# Designing a Minibinder Against a DUF3168 Domain Protein, One Mutation at a Time

The target is a DUF3168 domain-containing protein from Paraburkholderia, possibly just one domain of it. The binder is a 90-residue minibinder.

Target sequence: MPQLESVMPFIEAAFDAESNVRPGNPRHFLVTRRMPLPERPNRFAREIVVVIERSVESEILAASDDRMGQVIGPHIQRAIPTKLAGYSPAEQNHEPFLVIIGMESIGL

Starting binder sequence: PPERKTLVFEGRKRRRDKRGRPVVIRVRVDLVLVDGRWRVEDADVDVLVDGRPVHAAIYVRIEPEDDGTLVKAFVQVGSEQFTLTDFIPN

In silico complex, binder last:
């Protein structure tokens, strides 16, 4: 049976190679990326939090490895770019950008 | 067993939504003490718009310079994101 963290490679694949994806709070994945400026060499882009809704977690925990790998994971991966509309990596408002993964994002 | 606590916020939105409807929120945050630091173990949100439940998501962050239990909650309803300061506590 897949664990929730089995989704992480599909989330990682939705972001570029310079993005770091790691687990945060339960059902959350934190996405960070360096965005240096000459005067601020350790600057980071506005943090993104991928939020897995409880219903999606339930579907992942109940799925076969085949359904996870061929349906759920790829659908999550493909949904993320659309949900990043309106994301500005340079924005300095201190609020994370939330990417919400609901049932509509997993091929159901 | 690690020390735990639950924080509950209930409130009414200061400003109605963009269709003029009242918004009511209830947030529950379960915290666990791990290695001298509070971490979020779970969080839930219930949102009523004009008295009806709506689909909502929550992310909770514990402030790094906090002297204990200050949390920030980011609540998403459709395209709108709220924080708890948008609400008048009950």
């Amino acid at each position: 049976m897949p664990q929730l963290e089995s989704v992480m490679p599909f989330i990682e694949a939705a972001f570029d190679a310079e993005s770091n994806v790691r687990p945060g709070n339960p059902r959350h994945f934190l996405v960070t990326r360096r965005m240096p400026l000459p005067e601020r060499p350790n600057r980071f882009a506005r943090e993104i939090v991928v939020v897995i809704e409880r219903s999606v977690e339930s579907e992942i925990l109940a799925a076969s490895d085949d359904r996870m790998g061929q349906v759920i994971g790829p659908h999550i991966q493909r949904a993320i770019p659309t949900k990043l509309a309106g994301y500005s990596p340079a924005e300095q408002n201190h609020e994370p950008f939330l990417v919400i993964i609901g049932m509509e994002s997993i091929g159901l | 067993p690690p020390e735990r606590k639950t924080l509950v916020f209930e409130g009414r939105k200061r400003r109605r939504d963009k269709r003029g409807r009242p918004v009511v929120i209830r947030v529950r945050v379960d915290l666990v003490l791990v290695d001298g630091r509070w971490r979020v173990e779970d969080a839930d949100v219930d949102v009523l718009v004009d008295g009806r439940p709506v689909h909502a998501a929550i992310y909770v962050r514990i402030e790094p310079e906090d002297d204990g239990t200050l949390v920030k909650a980011f609540v998403q309803v459709g395209s709108e994101q709220f924080t708890l300061t948008d609400f008048i506590p009950n």

The target site mixes charge and grease. Strand residues H28, L30, V49, V51, P96, L98 and I100 form a largely hydrophobic patch. Around it sit loop residues N25, P26, R27, E47, E53, H94 and E95, plus R54 on a helix.

The starting binder meets this site mostly with its strands. On strand 3, D42 forms salt bridges with the target's R27 and R54, D44 forms another with R54, and V40 rests against N25. On strand 5, Y59 lies across H28, L30, V49, P96 and L98, R61 pairs with E47, and A57 touches I100. The backbones of I58 and V60 hydrogen-bond to H28 and N25. F74 and Q81, on strands 6 and 7, cover E95, P96 and L98, while H55, in a loop, hydrogen-bonds to E53. One awkward spot is the binder's R28, which sits near the target's R54, a like charge.

Nothing here was measured: the structures are models, and every verdict on binding is computed from how a structure predictor judged the interface. The starting design is the first current lead, and each candidate is compared with the lead of its moment.

## V8I

Up, down, or flat: how does V8I affect binding? Flat, by the prediction, so the current lead stays as it is. V8 is on strand 1 and has no steady contact with the target, and neither does the isoleucine. Swapping one greasy side chain for a slightly larger one, away from the interface, probably gives the target little to notice.

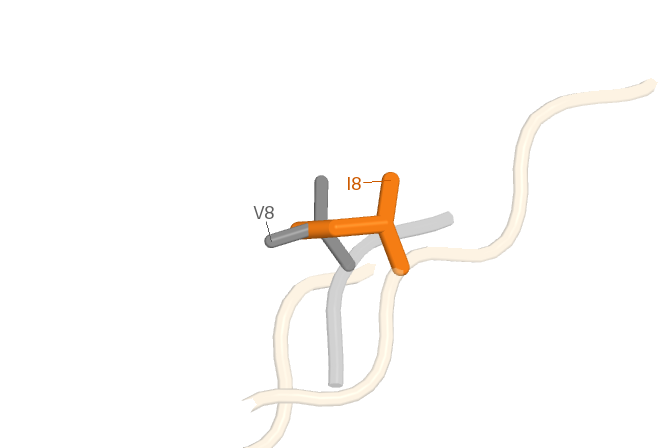
Close-up of V8I, with the old side chain in gray and the new one in orange; no target residue (blue) is close enough to be drawn. Each close-up shows one of several predicted models, with close polar atoms joined by dashes; a bond that most other predictions lack is treated as absent in the text.

## V40A/V60A

We need a binder at least as good as the current lead. Does V40A/V60A clear that bar? No, it is predicted to fall far short, and the lead is kept. Both valines neighbor the target's N25, V40 by resting against it and V60 through a backbone hydrogen bond. With two alanines, the model no longer places the binder with confidence. Lost side-chain bulk may be the reason, but the pair can't say which position matters more.

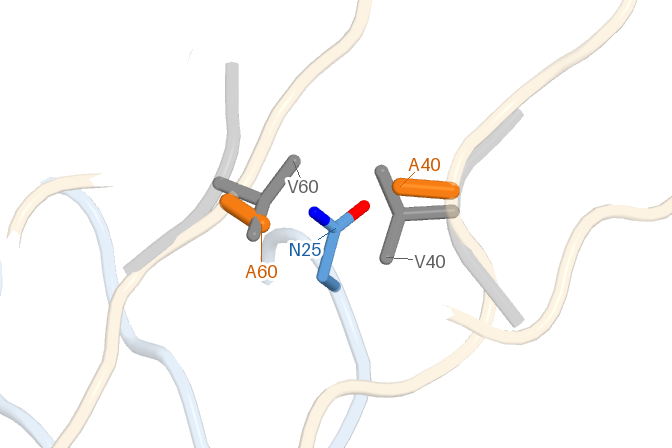
Close-up of V40A and V60A beside the target's N25.

## Q81A

What is the binding outcome of Q81A? A large predicted reduction, and the lead is unchanged. On strand 7, Q81 hydrogen-bonds to the target's E95 and lies against L98. Alanine keeps neither contact. It is small and has no polar group in its side chain, which probably explains the loss. As a single mutation, this one puts the cost squarely on position 81.

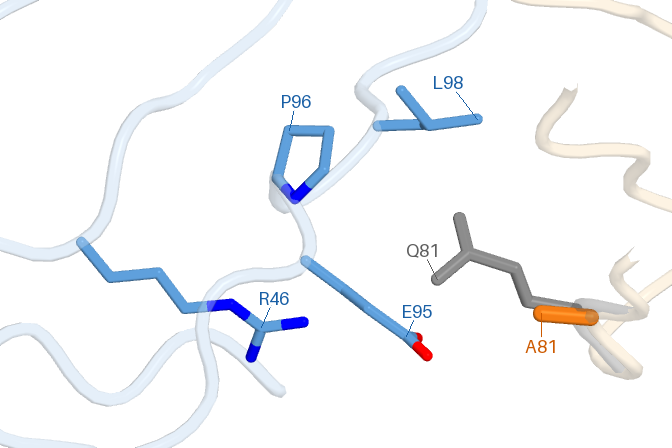
Close-up of Q81A, with the target's R46, E95, P96 and L98.

## I58D

Suppose the current lead acquires I58D. Which way would binding move? Downward, most likely, and a long way; the lead stands. I58 is on strand 5, where its backbone hydrogen-bonds to the target's H28. Aspartate has a backbone too, so the trouble more likely comes from the side chain, where a greasy group gives way to a negative charge. The model has no dependable placement for this candidate.

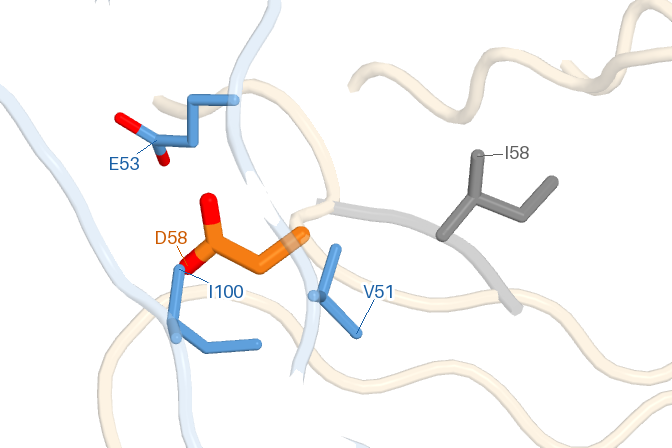
Close-up of I58D, laid onto the earlier design's pose, with the target's V51, E53 and I100.

## V60L

Does V60L send binding up, down, or nowhere? Down, and steeply, in the model's view, so valine stays in the lead. The known contact at this strand 5 position is a backbone hydrogen bond to the target's N25, which a side-chain swap doesn't directly remove. Leucine is larger than valine and may not fit here, but the contacts alone don't settle it, because the predicted complex is no longer reliable.

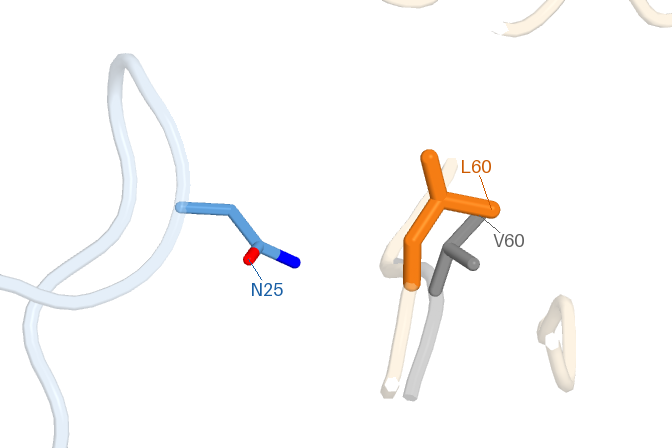
Close-up of V60L beside the target's N25.

## D44Y/H55Y

Can D44Y/H55Y at least equal the current lead? No; the prediction puts it far behind, and the lead carries on. D44, on strand 3, forms a salt bridge with the target's R54, and H55, in a loop, hydrogen-bonds to E53. Tyrosine is bulky and normally uncharged, so it can't replace the aspartate's salt bridge. That may contribute, though the two mutations aren't separated and no trustworthy complex remains to inspect.

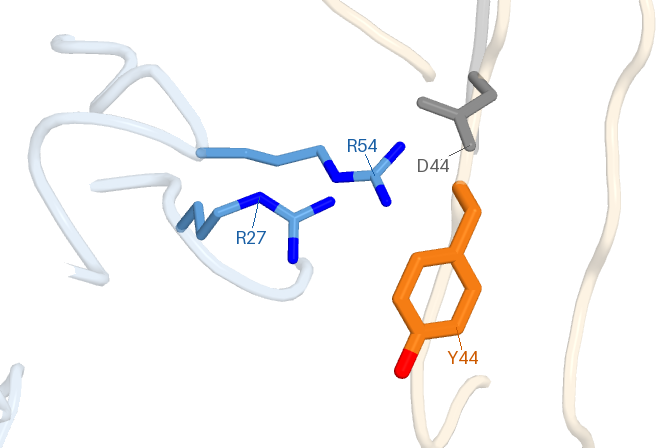
Close-up of D44Y, with the target's R27 and R54.

## Y59E/F74Y

What does Y59E/F74Y do to binding? It brings a large predicted reduction, and the lead is retained. Here the model still shows contacts. On strand 6, Y74 covers the target's E95 and P96 just as F74 did. On strand 5, E59 gains hydrogen bonds to N25 and H28 but no longer touches L30 or P96. The binder's T83 picks up a hydrogen bond to E95, while I58 loses its backbone bond to H28. A charged glutamate among greasy residues is the likelier culprit, though the pair doesn't prove it.

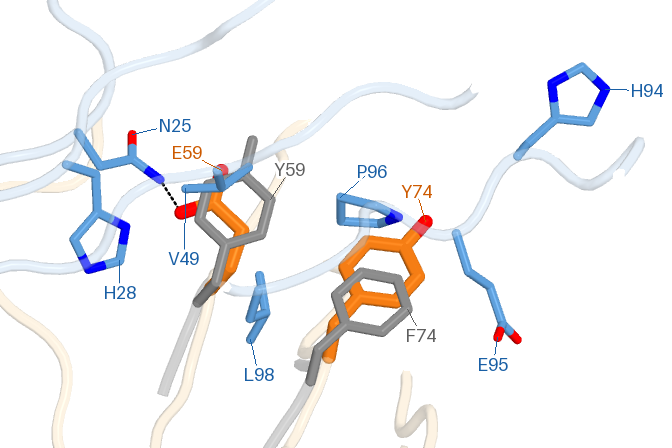
Close-up of Y59E and F74Y, with the target's N25, H28, V49, H94, E95, P96 and L98.

## D42Q/Y59D

If the current lead took on D42Q/Y59D, where would binding go? Sharply downward, most likely, so neither mutation is kept. D42 bridges the target's R27 and R54 from strand 3, and Y59 covers the hydrophobic patch from strand 5. Glutamine has no charge to offer the arginines, and aspartate lacks tyrosine's aromatic ring. Either change could plausibly hurt, and the candidate has no confident predicted complex that might tell them apart.

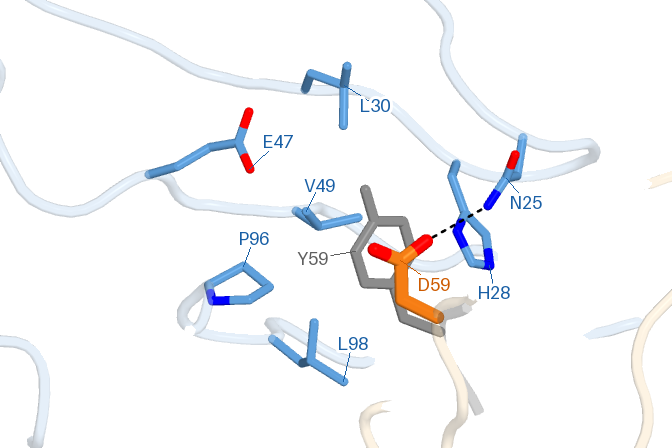
Close-up of Y59D, with the target's N25, H28, L30, E47, V49, P96 and L98.

## D42L/D44Q

Up, down, or flat for D42L/D44Q? Far down, according to the model, and the lead holds. Both aspartates are on strand 3, facing the target's arginines: D42 pairs with R27 and R54, and D44 with R54. Leucine and glutamine are both uncharged, so these salt bridges can't form. That is a reasonable explanation for the drop, although the share owed to each position is unknown.

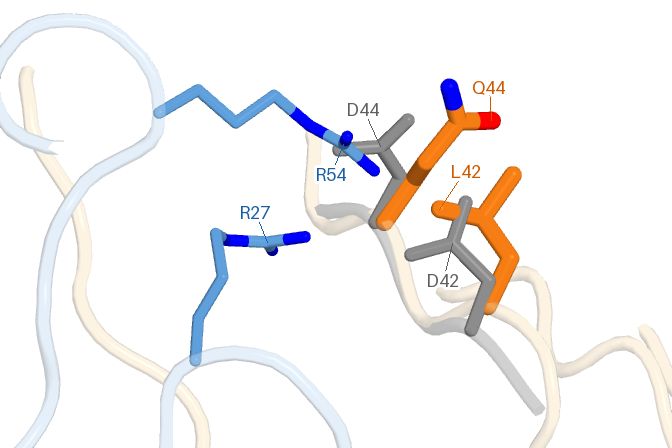
Close-up of D42L and D44Q, laid onto the earlier design's pose, with the target's R27 and R54.

## A43M/R61H

Is A43M/R61H at least a match for the current lead? No, it is predicted to be much weaker, and the lead doesn't change. A43, on strand 3, only grazes the target's R27 and R54, while R61, on strand 5, forms a salt bridge with E47. Methionine adds bulk without charge, and histidine is a less dependable positive charge than arginine. Either could contribute, but the model's uncertain placement leaves the cause open.

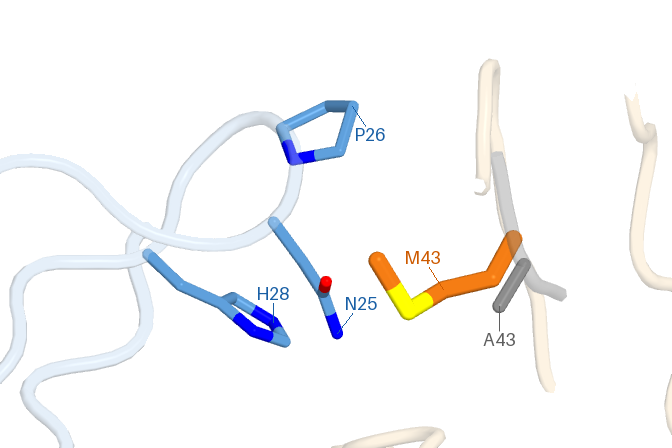
Close-up of A43M, with the target's N25, P26 and H28.

## Y59E/Q76H

What is the outcome for Y59E/Q76H? Another large reduction, as computed, and the lead remains. Y59 is the strand 5 tyrosine spread over H28, L30, V49, P96 and L98 of the target; Q76, on strand 6, has only light contact with L98 and I100. Putting a charge where the aromatic ring was is the likelier source of harm, but Q76H came along with it and can't be cleared.

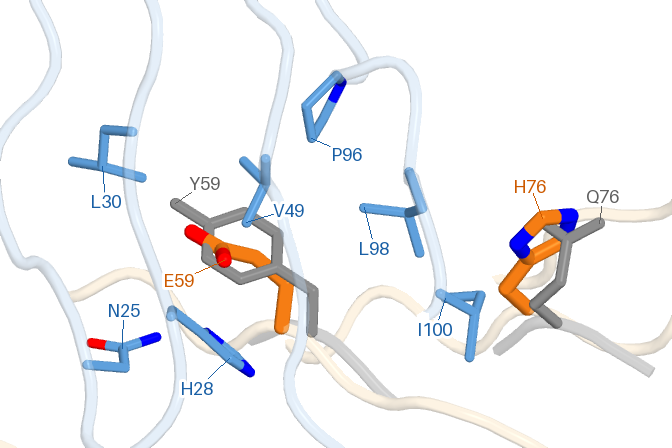
Close-up of Y59E and Q76H, with the target's N25, H28, L30, V49, P96, L98 and I100.

## A43D

Picture the current lead with A43D. Which direction would binding move? Upward, most likely, and this candidate becomes the new lead. The alanine had only grazed the target's R27 and R54. D43 forms a salt bridge with R27, and its backbone hydrogen-bonds to R54. Nearby, V40 now makes a backbone hydrogen bond to N25 and rests against P26 instead of N25. There are losses too: D44's salt bridge with R54 and I58's backbone bond to H28. A negative charge facing a positively charged stretch of target probably accounts for the gain.

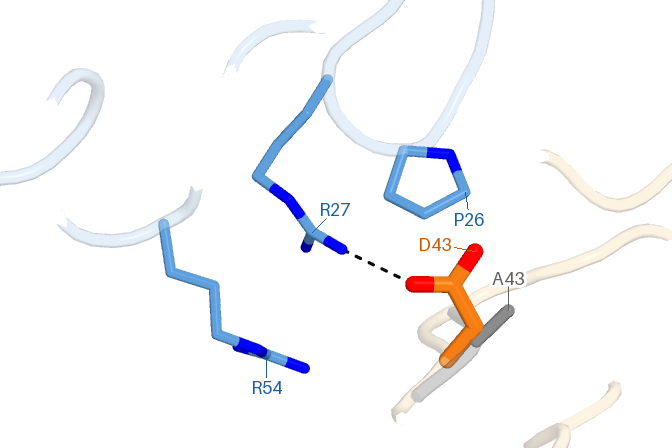
Close-up of A43D, with the target's P26, R27 and R54.

## D43V/I58Y

How does D43V/I58Y affect binding: up, down, or not at all? Down, by a wide predicted margin, so D43 and I58 both stay in the lead. Valine can't form D43's salt bridge with the target's R27. At position 58, where isoleucine lightly touches V51, tyrosine is much larger and may be hard to fit. The model finds no convincing placement, and the two effects remain tangled.

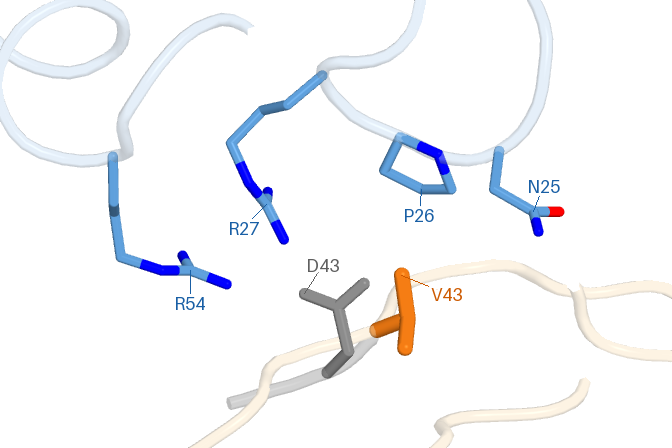
Close-up of D43V, with the target's N25, P26, R27 and R54.

## K13A/L70R

Does K13A/L70R keep pace with the current lead? Yes, and it is predicted to surpass it, so both mutations carry forward. Neither K13, on strand 1, nor L70, on strand 6, has steady contact with the target, and their replacements don't either. Elsewhere, Y59 gains contact with the target's L30, and the side chain of R61 hydrogen-bonds to the backbone of H94. How such distant changes would cause this isn't clear from the contacts, nor is which mutation helps.

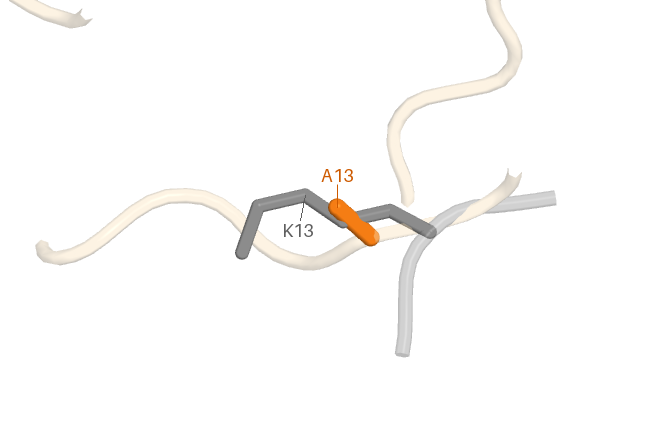
Close-up of K13A; no target residue is close enough to be drawn.

## V40L/E41D

What happens to binding with V40L/E41D? A large reduction, by the model's estimate, and the lead is untouched. In the lead, the backbones of both strand 3 residues hydrogen-bond to the target's N25. Here both bonds vanish, though L40 still touches P26. D42 loses its salt bridges with R27 and R54, H55 loses its bond to E53, and D43 ends up near E57, a like charge. These mild-looking swaps, in size alone, may have shifted the strand, but the pair hides which one matters.

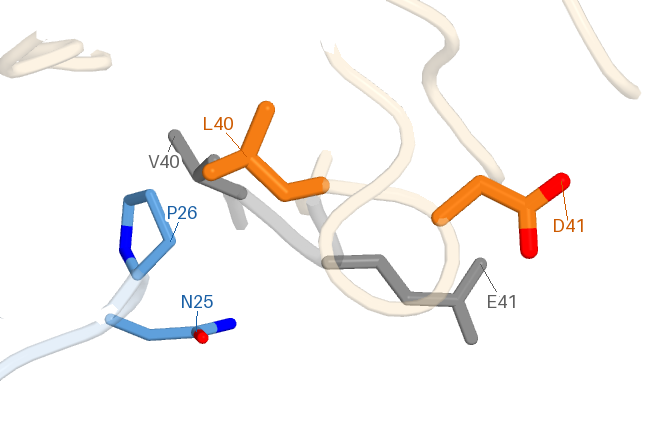
Close-up of V40L and E41D, with the target's N25 and P26.

## D43A/Y59E

Were the current lead to acquire D43A/Y59E, which way would binding go? Steeply downward, most likely, and the lead keeps both original residues. A43 falls back to grazing the target's R27 and R54, while D44 recovers a salt bridge with R54. E59 hydrogen-bonds to N25 and H28 but loses touch with L30 and P96, and R61 drops its bond to H94. Losing D43's charge and Y59's aromatic ring may both count here.

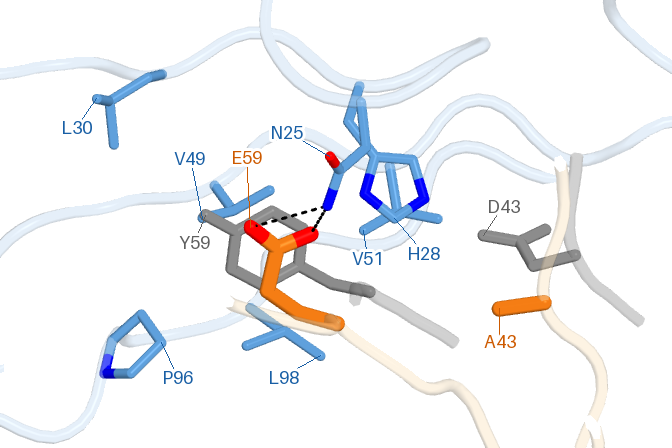
Close-up of D43A and Y59E, with the target's N25, H28, L30, V49, V51, P96 and L98.

## R61T

Up, down, or flat: where does R61T take binding? Down, the model predicts, by a clear but not drastic amount, so the lead keeps its arginine. R61 forms a salt bridge with the target's E47, hydrogen-bonds to the backbone of H94 and rests against P96. Threonine has no steady contact with the target. It is shorter and uncharged, which fits the loss, and as a single mutation it ties the cost to position 61.

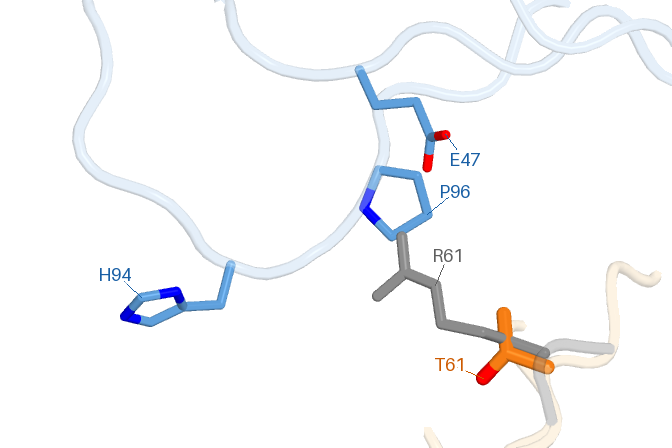
Close-up of R61T, with the target's E47, H94 and P96.

## The final design

The best design is the starting binder plus A43D, K13A and L70R. It is predicted to bind far better than the start, with a confidently modelled interface.

Final binder sequence: PPERKTLVFEGRARRRDKRGRPVVIRVRVDLVLVDGRWRVEDDDVDVLVDGRPVHAAIYVRIEPEDDGTRVKAFVQVGSEQFTLTDFIPN

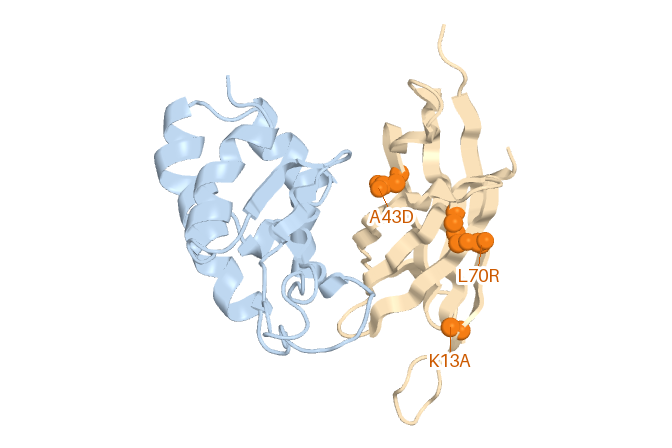
The whole final complex, with the target in pale blue, the binder in pale orange, and the side chains that differ from the start as orange spheres.

## What this target wants from a binder

The predictions favor negative charge on binder strand 3, facing the target's R27 and R54. A43D is the clearest evidence, because it was tested alone. D42 looks important too, but its replacements always came with a second mutation. D44 is less certain: its salt bridge is absent from the final design.

At position 59, they favor an aromatic side chain over the target's hydrophobic patch. Every acidic replacement fared far worse, even when glutamate found new hydrogen bonds, though each had a partner mutation. Position 61 favors a long, positive side chain near E47, and position 81 a polar one that can reach E95 or the backbone of P96 while covering L98.

Strand positions 40, 58 and 60 look sensitive to side-chain changes even where the backbone makes the contact. V60L and I58D each failed the comparison alone, so valine and isoleucine are the safer choices there; the case for V40 rests on paired mutations.

The main things to avoid are acids in the greasy center, uncharged replacements opposite the arginines, and the assumption that a similar side chain will be tolerated. Away from the interface, V8I changed little, while K13A/L70R helped for reasons the contacts don't reveal.